Point mutations in a nanobody directed at rat di-N-acetylchitobiase

The nanobody covered a pocket lined with aromatic and acidic residues on rat di-N-acetylchitobiase (Ctbs), together with the surrounding loops. All structures and effects on binding were computed, and none was measured.

Target sequence: EDCPCSEASLCRPIRHHRDFEVFVFDVGQKTWKSYDWSQITTVAVFGKYDSELMCYAHSKGARVVLKGDVALKDIINPTFRASWIAQKVALAKAQHMDGINIDIEQEVDCSSPEYEALTALVRETTEGFHREIEGSQVTFDVAWSPKGIDKRCYNYTGIADACDFLFVMSYDEQSQIWSECIAAANAPYNQTLTGYGDYLRMGISPRKLVMGIPWYGYDYICLNLSKDDVCAIAKVPFRGAPCSDAAGHQVPYRVIMKQVNSSVSGSQWNQDQQAPYYNYKDPTGRLHQVWYDNPRSISLKAAFVKHYGLRGIGMWNANCLDYSDDALAREQTEEMWGALRPRL

Starting nanobody: QLQLVESGGGLVQPGGSLRLSCEASGFTFESYHMGWYRQAPGKQRELVAYITSGGDTFYADSVKGRFTISRDNAKNTVYLQMNSLRPEDTAIYYCAKDIRNSHWIPEDYWGKGTPVTVSS

This is the structural model for those sequences.
């Protein structure tokens, strides 16, 4: 018997419908018992497989899905695609999983065979999973905008049609900086909304779009920090842009909450970008500017999700919060989970 | 399962050279960009160099002209040739797969690193 759960019923696929998704990524840091399971509809497992997490998620009626990562060069071959899909379906059955989240973020030239191959992979994966695992969920992670972000010329309408829904990575929005090389919000409100406008104008149903929220920020070393809080950053090119957020590094919310209290500025709100930031000085004397998302900025985005009838909301990643027993940590963590719910 | 194993670090005098290696397994190596990062004590990890799947390279200003990144797809290995080493290059050096994937988890995709100490 290959079911690792306390009851065999916990190894059966989740088959019920969800009108609203709360889609979370777990990266294997053993914090999952403390997640807000009253909201979660799907956990994408990006860390090592953990049968206890699968059993626990199923006990809460939540789907658990595989990570789908494969090189574009390999999927041009339809025989390779079929083999990869059969392998993932077999793995999902062996691990009692409920589907797959396809996370391919490689560059695609519009005239390349990868353009058609990617759509074919998504369609064939969805067909294979739906045939072999009743009620299974197949999703694809897309850039914050369909307008060639990061040189990803994908068939977004074809991909949206081919899977159950898109997870829209409404973060890393400074991956390409075409103007002045300065630190800025990870997910500026108006730019984020422009991305959804672009997806909707292509004819993609809002019921196919789940908004992804960053529970991490970016910490940038300032080569210069002006009196107006403009932080000049190193020029690190990315996919054709002369500057990018690779000049900084990602920092989980739990680290930000501990650091902000000792910052030189305290938490500041940028009204134009509708996002918080702060400045601090490291032990070597260098000034840093950190941009992140908090309950305020997240609540604005959750309100947008509700107003435009999107399929749901989610985040990268659920392990970014402080799940310790500390009273302040509990309050901050509860506020972050609570911010995902649209207000009345 | 993805593994990245760094080697080749050590103690070296200023002006010396070292060659770091990173052997990769668990993914289709030639299809991914690869990078080298470093972290000095008490400092945050910083990008040093990267090489695309197509062989194009980028270097941080602090190492440009002194360090060379390369890859050998047949051996699933990325290299960092470090020349004219300076005391400020002292750090633990880490390699990474696809340094700009949005769902990249640095803690889970780093090896133990390989320490480099530049001192007389």
């Amino acid at each position: 018997e290959d079911c690792p759960c306390s009851e065999a019923s916990l190894c059966r696929p989740i088959r019920h419908h969800r009108d609203f998704e709360v889609f979370v990524f777990d990266v294997g840091q053993k914090t999952w018992k403390s997640y807000d399971w009253s909201q979660i509809t799907t956990v994408a497992v990006f860390g090592k497989y953990d049968s206890e997490l699968m059993c626990y998620a199923h006990s809460k009626g939540a789907r658990v899905v595989l990570k789908g990562d494969v090189a574009l060069k390999d999927i041009i071959n339809p025989t390779f695609r079929a083999s990869w899909i059969a392998q993932k379906v077999a793995l999902a059955k062996a691990q009692h999983m409920d589907g797959i989240n396809i996370d391919i973020e490689q560059e695609v030239d519009c005239s390349s065979p990868e353009y058609e191959a990617l759509t074919a992979l998504v369609r064939e994966t969805t067909e294979g999973f739906h045939r072999e695992i009743e009620g299974s969920q197949v999703t694809f992670d897309v850039a914050w905008s369909p307008k060639g972000i990061d040189k990803r010329c994908y068939n977004y309408t074809g991909i949206a049609d081919a899977c159950d829904f898109l997870f829209v990575m409404s973060y890393d929005e400074q991956s390409q900086i075409w103007s002045e090389c300065i630190a800025a919000a990870n997910a500026p409100y108006n730019q984020t909304l422009t991305g959804y406008g672009d997806y909707l104008r292509m004819g993609i149903s809002p019921r196919k779009l789940v908004m992804g929220i960053p529970w991490y920020g970016y910490d940038y070393i300032c080569l210069n920090l002006s009196k107006d809080d403009v932080c000049a950053i190193a020029k690190v090119p990315f996919r054709g842009a002369p500057c990018s957020d690779a000049a900084g590094h990602q920092v989980p919310y739990r680290v930000i909450m501990k650091q902000v209290n000792s910052s030189v500025s305290g938490s500041q709100w940028n009204q134009d970008q509708q996002a918080p930031y702060y400045n601090y000085k490291d032990p070597t004397g260098r000034l840093h500017q950190v941009w992140y998302d908090n309950p305020r900025s997240i609540s604005l985005k959750a309100a947008f999700v509700k107003h435009y009838g999107l399929r749901g909301i989610g985040m990268w990643n659920a392990n970014c919060l402080d799940y310790s027993d500390d009273a302040l940590a509990r309050e901050q963590t509860e506020e972050m989970w609570g911010a995902l719910r649209p207000r009345l | 399962q993805l593994q990245l194993v760094e080697s080749g670090g050590g103690l070296v005098q200023p002006g010396g050279s070292l060659r770091l290696s990173c052997e990769a397994s668990g993914f289709t190596f030639e299809s991914y960009h690869m990078g080298w990062y470093r972290q000095a004590p008490g400092k945050q990890r910083e990008l040093v160099a990267y090489i695309t799947s197509g062989g194009d390279t980028f270097y941080a200003d602090s190492v440009k002209g002194r360090f060379t990144i390369s890859r050998d797809n047949a051996k699933n290995t990325v290299y960092l040739q470090m020349n004219s080493l300076r005391p400020e290059d002292t750090a633990i050096y880490y390699c990474a797969k696809d340094i700009r994937n949005s769902h990249w988890i640095p803690e889970d995709y780093w090896g133990k690193g390989t320490p480099v100490t530049v001192s007389s």

Residues were numbered sequentially along each chain, without an antibody numbering scheme. Each trial compared one mutation with the parent sequence, meaning the best design up to that point.

Trial 1 tested H103N in CDR3, which was predicted to worsen binding. Binder H103 had sat in the pocket among target F25, F46, M169 and W316, with hydrogen bonds to target D103, D141 and Y171. The variant could not be placed reliably on the target. Asparagine can also form hydrogen bonds, but it probably lacked the reach and ring surface to satisfy both the polar and the aromatic lining. H103 was retained.

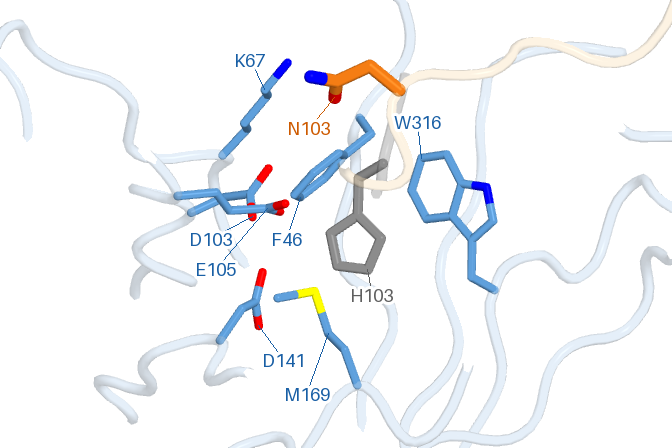
Binder mutation H103N, with the old side chain in gray, the new one in orange and target residues, including F46, D103, D141 and W316, in blue. Only one of the repeated predictions is pictured each time, with dashes for its possible hydrogen bonds; only those that persist from model to model count as bonds in the text.

In trial 2, adding Y32F to CDR1 made predicted binding slightly weaker. Binder Y32 had formed a hydrogen bond to target Q106. Phenylalanine keeps the ring but lacks the hydroxyl, so loss of that bond was a plausible cause, although the variant's pose was uncertain. The mutation was not kept.

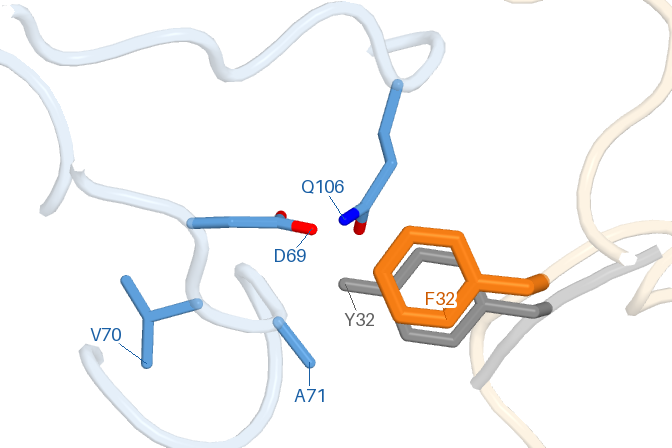
Binder mutation Y32F beside target D69, V70, A71 and Q106.

The F58W variant of trial 3 showed essentially unchanged binding in the prediction. In CDR2, F58 had rested against target V236 and P237. Tryptophan preserved that packing and added a hydrogen bond to the backbone of target K235, while binder R100 and W104 gained hydrogen bonds to the target's S175 backbone and Q250, respectively. The site evidently had room for a larger ring, but the contacts did not explain why the extra bonds brought no benefit. The parent sequence stayed as it was.

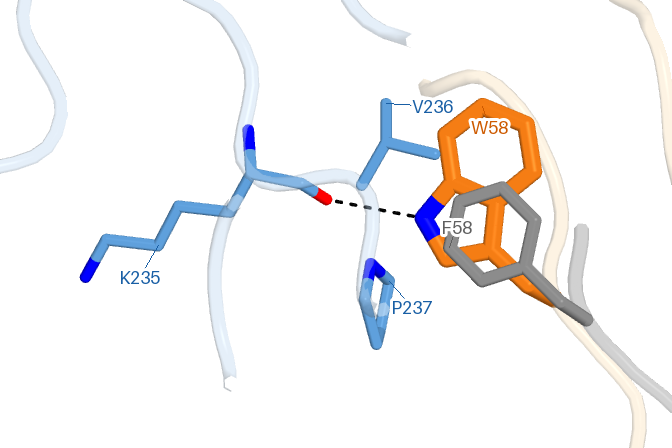
Binder mutation F58W with target K235, V236 and P237.

Trial 4 examined D98E in CDR3, which was predicted to improve binding. Binder D98 had only grazed target R239, whereas E98 formed a salt bridge with it. The additional methylene of glutamate probably brought the same negative charge within reach of the arginine. Binder Y32 also gained packing against target A71. D98E was carried into the parent sequence.

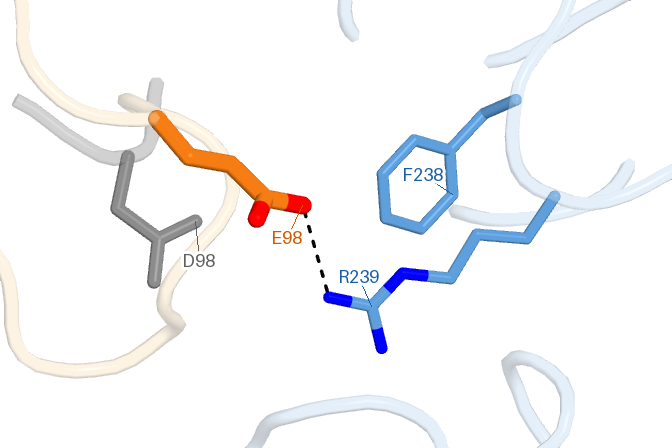
Binder mutation D98E near target F238 and R239.

Introducing F58A in trial 5 made modelled binding far weaker. The mutation removed the ring that had covered target V236 and P237, and no dependable pose emerged. Given that tryptophan had been tolerated, this nonpolar patch appeared to need a broad side chain, for which a methyl group was a poor substitute. The mutation was discarded.

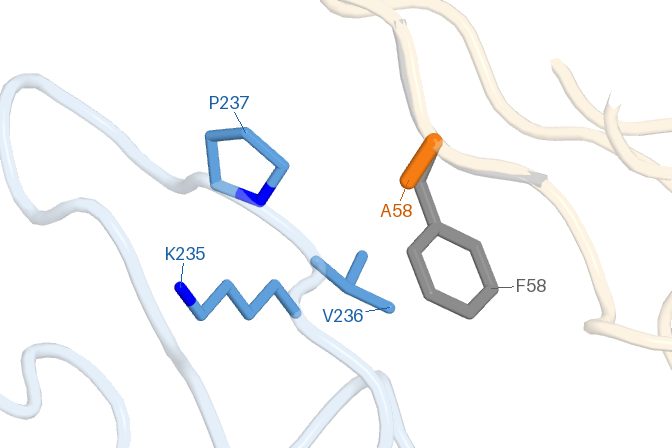
Binder mutation F58A with target K235, V236 and P237, the old binder overlaid on the new pose.

In trial 6, the I105F variant showed much poorer predicted binding. I105, in CDR3, had fitted against target V27, F46 and W316, the latter two of which also contacted binder H103. The variant's placement was uncertain. Phenylalanine is hydrophobic too, so the likely difficulty was shape, with a long, rigid ring in a space suited to a compact, branched side chain. I105 was kept.

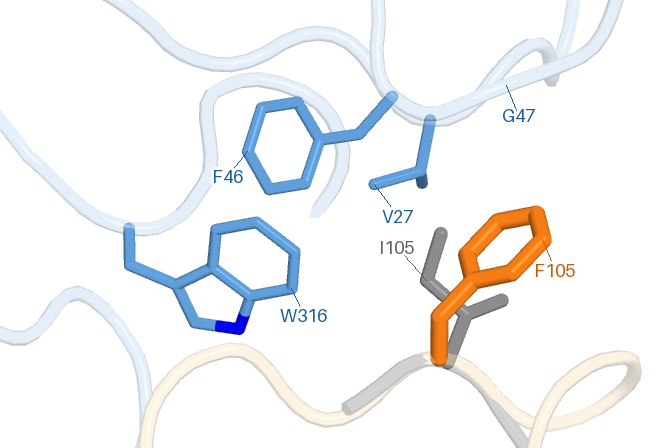
Binder mutation I105F among target V27, F46, G47 and W316.

Trial 7 tested E98Q, which worsened computed binding. Binder E98 had paired with target R239, and the variant gave no trustworthy pose. Glutamine has about the same length but no charge, which suggested that the advantage of glutamate over aspartate depended on having charge and reach together. E98 remained in the parent sequence.

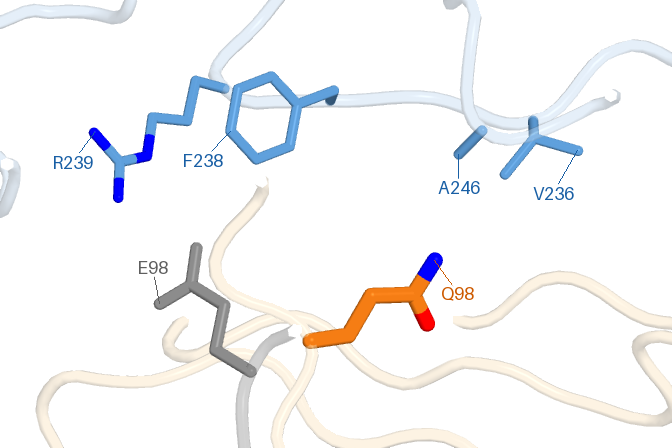
Binder mutation E98Q with target V236, F238, R239 and A246.

Placing Y50H in CDR2 in trial 8 made predicted binding weaker. Binder Y50 had formed a hydrogen bond to the backbone of target P237, on the loop also contacted by binder F58. Histidine is shorter and probably could not span that distance, although the model was too uncertain to establish its contacts. Y50 was retained.

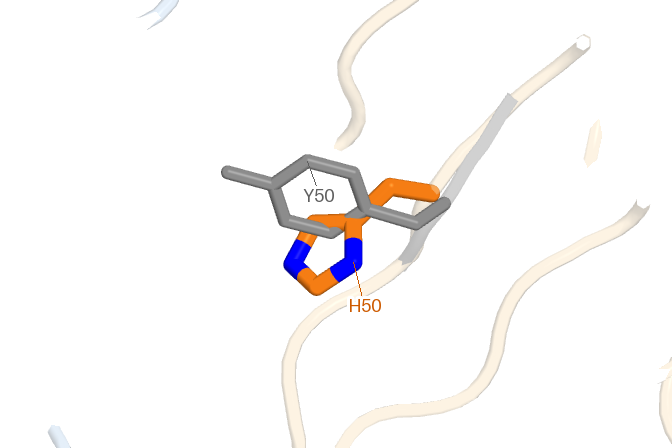
Binder mutation Y50H, with the old binder overlaid on the new pose and no target residue near enough to be drawn.

The I105Q variant of trial 9 showed far poorer modelled binding. It put a polar amide where isoleucine had met target V27, F46 and W316, and its pose was unresolved. Burying an amide among side chains that offer few hydrogen bonding partners was probably costly. Together with I105F, this suggested that the site required both nonpolar character and a suitable shape. The parent sequence was unchanged.

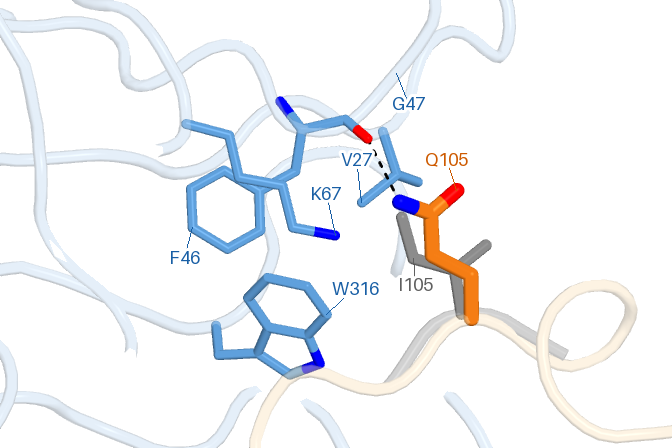
Binder mutation I105Q with target V27, F46, K67 and W316.

Trial 10 examined F58Y, which was predicted to improve binding. Tyrosine lay against target V236 and P237 just as phenylalanine had, consistent with a preference for an aromatic ring there. No new hydrogen bond appeared, and binder Y32 lost its packing against target A71, so the contacts did not account for the gain. F58Y joined D98E in the parent sequence.

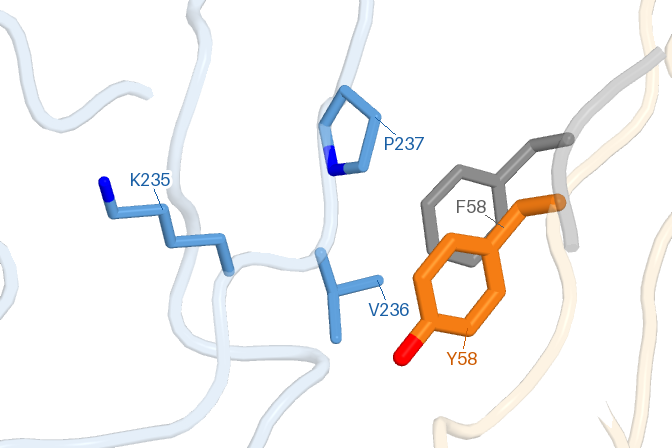
Binder mutation F58Y beside target K235, V236 and P237.

In trial 11, adding E98Q to this updated parent sequence made computed binding far weaker. The neutral amide again could not reproduce the salt bridge from binder E98 to target R239, and no reliable pose was found. The penalty was larger than in trial 7, for reasons the contacts did not reveal, but both results pointed to a role for the charge. E98 was kept.

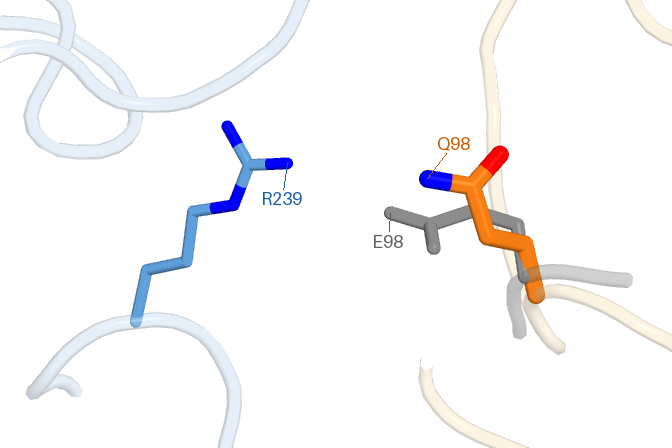
Binder mutation E98Q next to target R239.

The Y50I variant of trial 12 showed much poorer predicted binding. Isoleucine has no side-chain donor to replace the hydrogen bond from binder Y50 to the backbone of target P237, and the variant could not be positioned with confidence. It fared worse against its parent than histidine had, possibly because it gave up aromatic and polar character as well as length. The mutation was dropped.

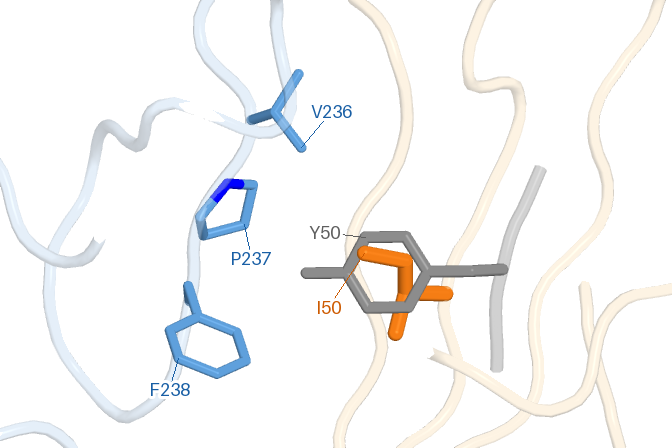
Binder mutation Y50I with target V236, P237 and F238.

Trial 13 tested H33Y in CDR1, which was predicted to improve binding greatly. Binder H33 had made only marginal contact with target E107 and R239, whereas Y33 packed against target F238. The larger ring probably supplied useful aromatic contact with this loop. Binder Y32 also regained its packing against target A71. The salt bridge between binder E98 and target R239 was lost, however, so an interaction that had seemed important earlier was not needed for a favorable prediction here. H33Y was carried forward.

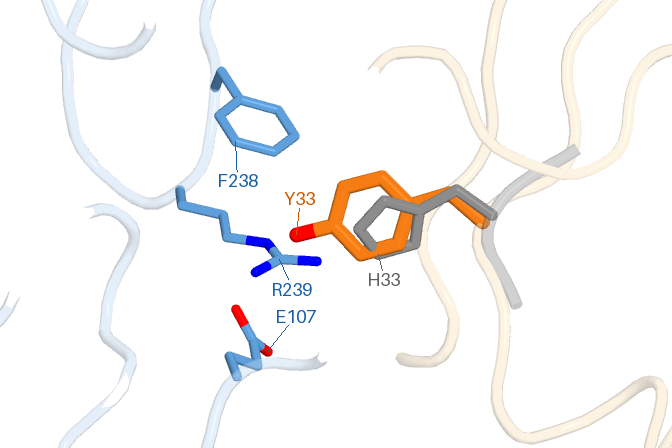
Binder mutation H33Y near target E107, F238 and R239.

Introducing H103Y in trial 14 made modelled binding far weaker. Histidine had occupied the pocket and bonded to target D103, D141 and Y171. In the variant the nanobody shifted, and Y103 instead lay against target Q250 and P252, with a hydrogen bond to target R254. Binder R100 lost its salt bridge to target D150 and its contact with target S175, and binder Y32 left target A71. New contacts from binder Y32, R100 and W104 to target D69, Q250 and Y216, respectively, did not appear to compensate. Tyrosine was probably too large for a pocket that asparagine had filled inadequately. H103 was retained.

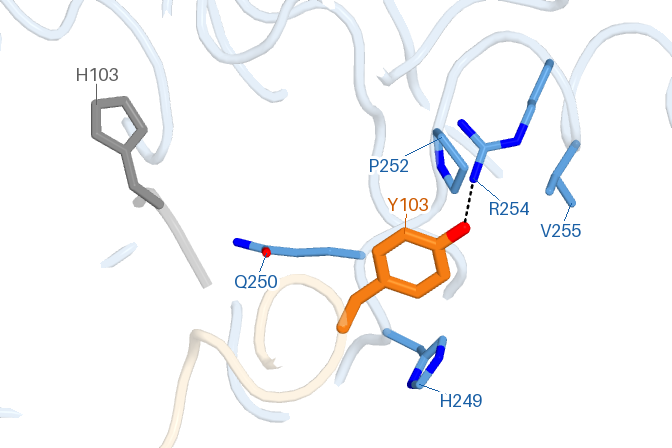
Binder mutation H103Y with target H249, Q250, P252 and R254, the old binder overlaid on the new pose.

The best design overall carried H33Y, F58Y and D98E. Its predicted binding was far better than that of the starting nanobody, and its interface was modelled with confidence.

Final nanobody: QLQLVESGGGLVQPGGSLRLSCEASGFTFESYYMGWYRQAPGKQRELVAYITSGGDTYYADSVKGRFTISRDNAKNTVYLQMNSLRPEDTAIYYCAKEIRNSHWIPEDYWGKGTPVTVSS

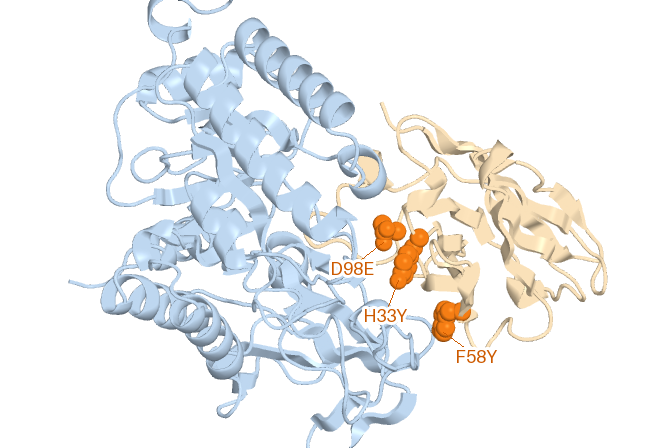
The whole final complex, with the target in pale blue, the binder in pale orange and the side chains that differ from the start as orange spheres.

Taken together, the predictions favored a binder that fitted the pocket closely and engaged the target loop from V236 to R239. In the pocket, they favored histidine at binder position 103, combining a compact ring with hydrogen bonding, and the branched, nonpolar isoleucine at 105. Along the loop, they favored tyrosine at binder position 33 against target F238, at 50 to reach the backbone of target P237, and at 58 to cover target V236 and P237. Glutamate was preferred at binder position 98, although its salt bridge was absent from the final model, and tyrosine was slightly preferred to phenylalanine at 32. The final interface also included salt bridges from binder E30 to target K73, binder R100 to target D150 and D245, and binder D108 to target K67, none of which was tested by mutation. The changes to avoid, according to the predictions, were a smaller or larger residue at binder position 103, a bulky or polar one at 105, a shortened side chain at 50 or 58, and loss of the negative charge at 98.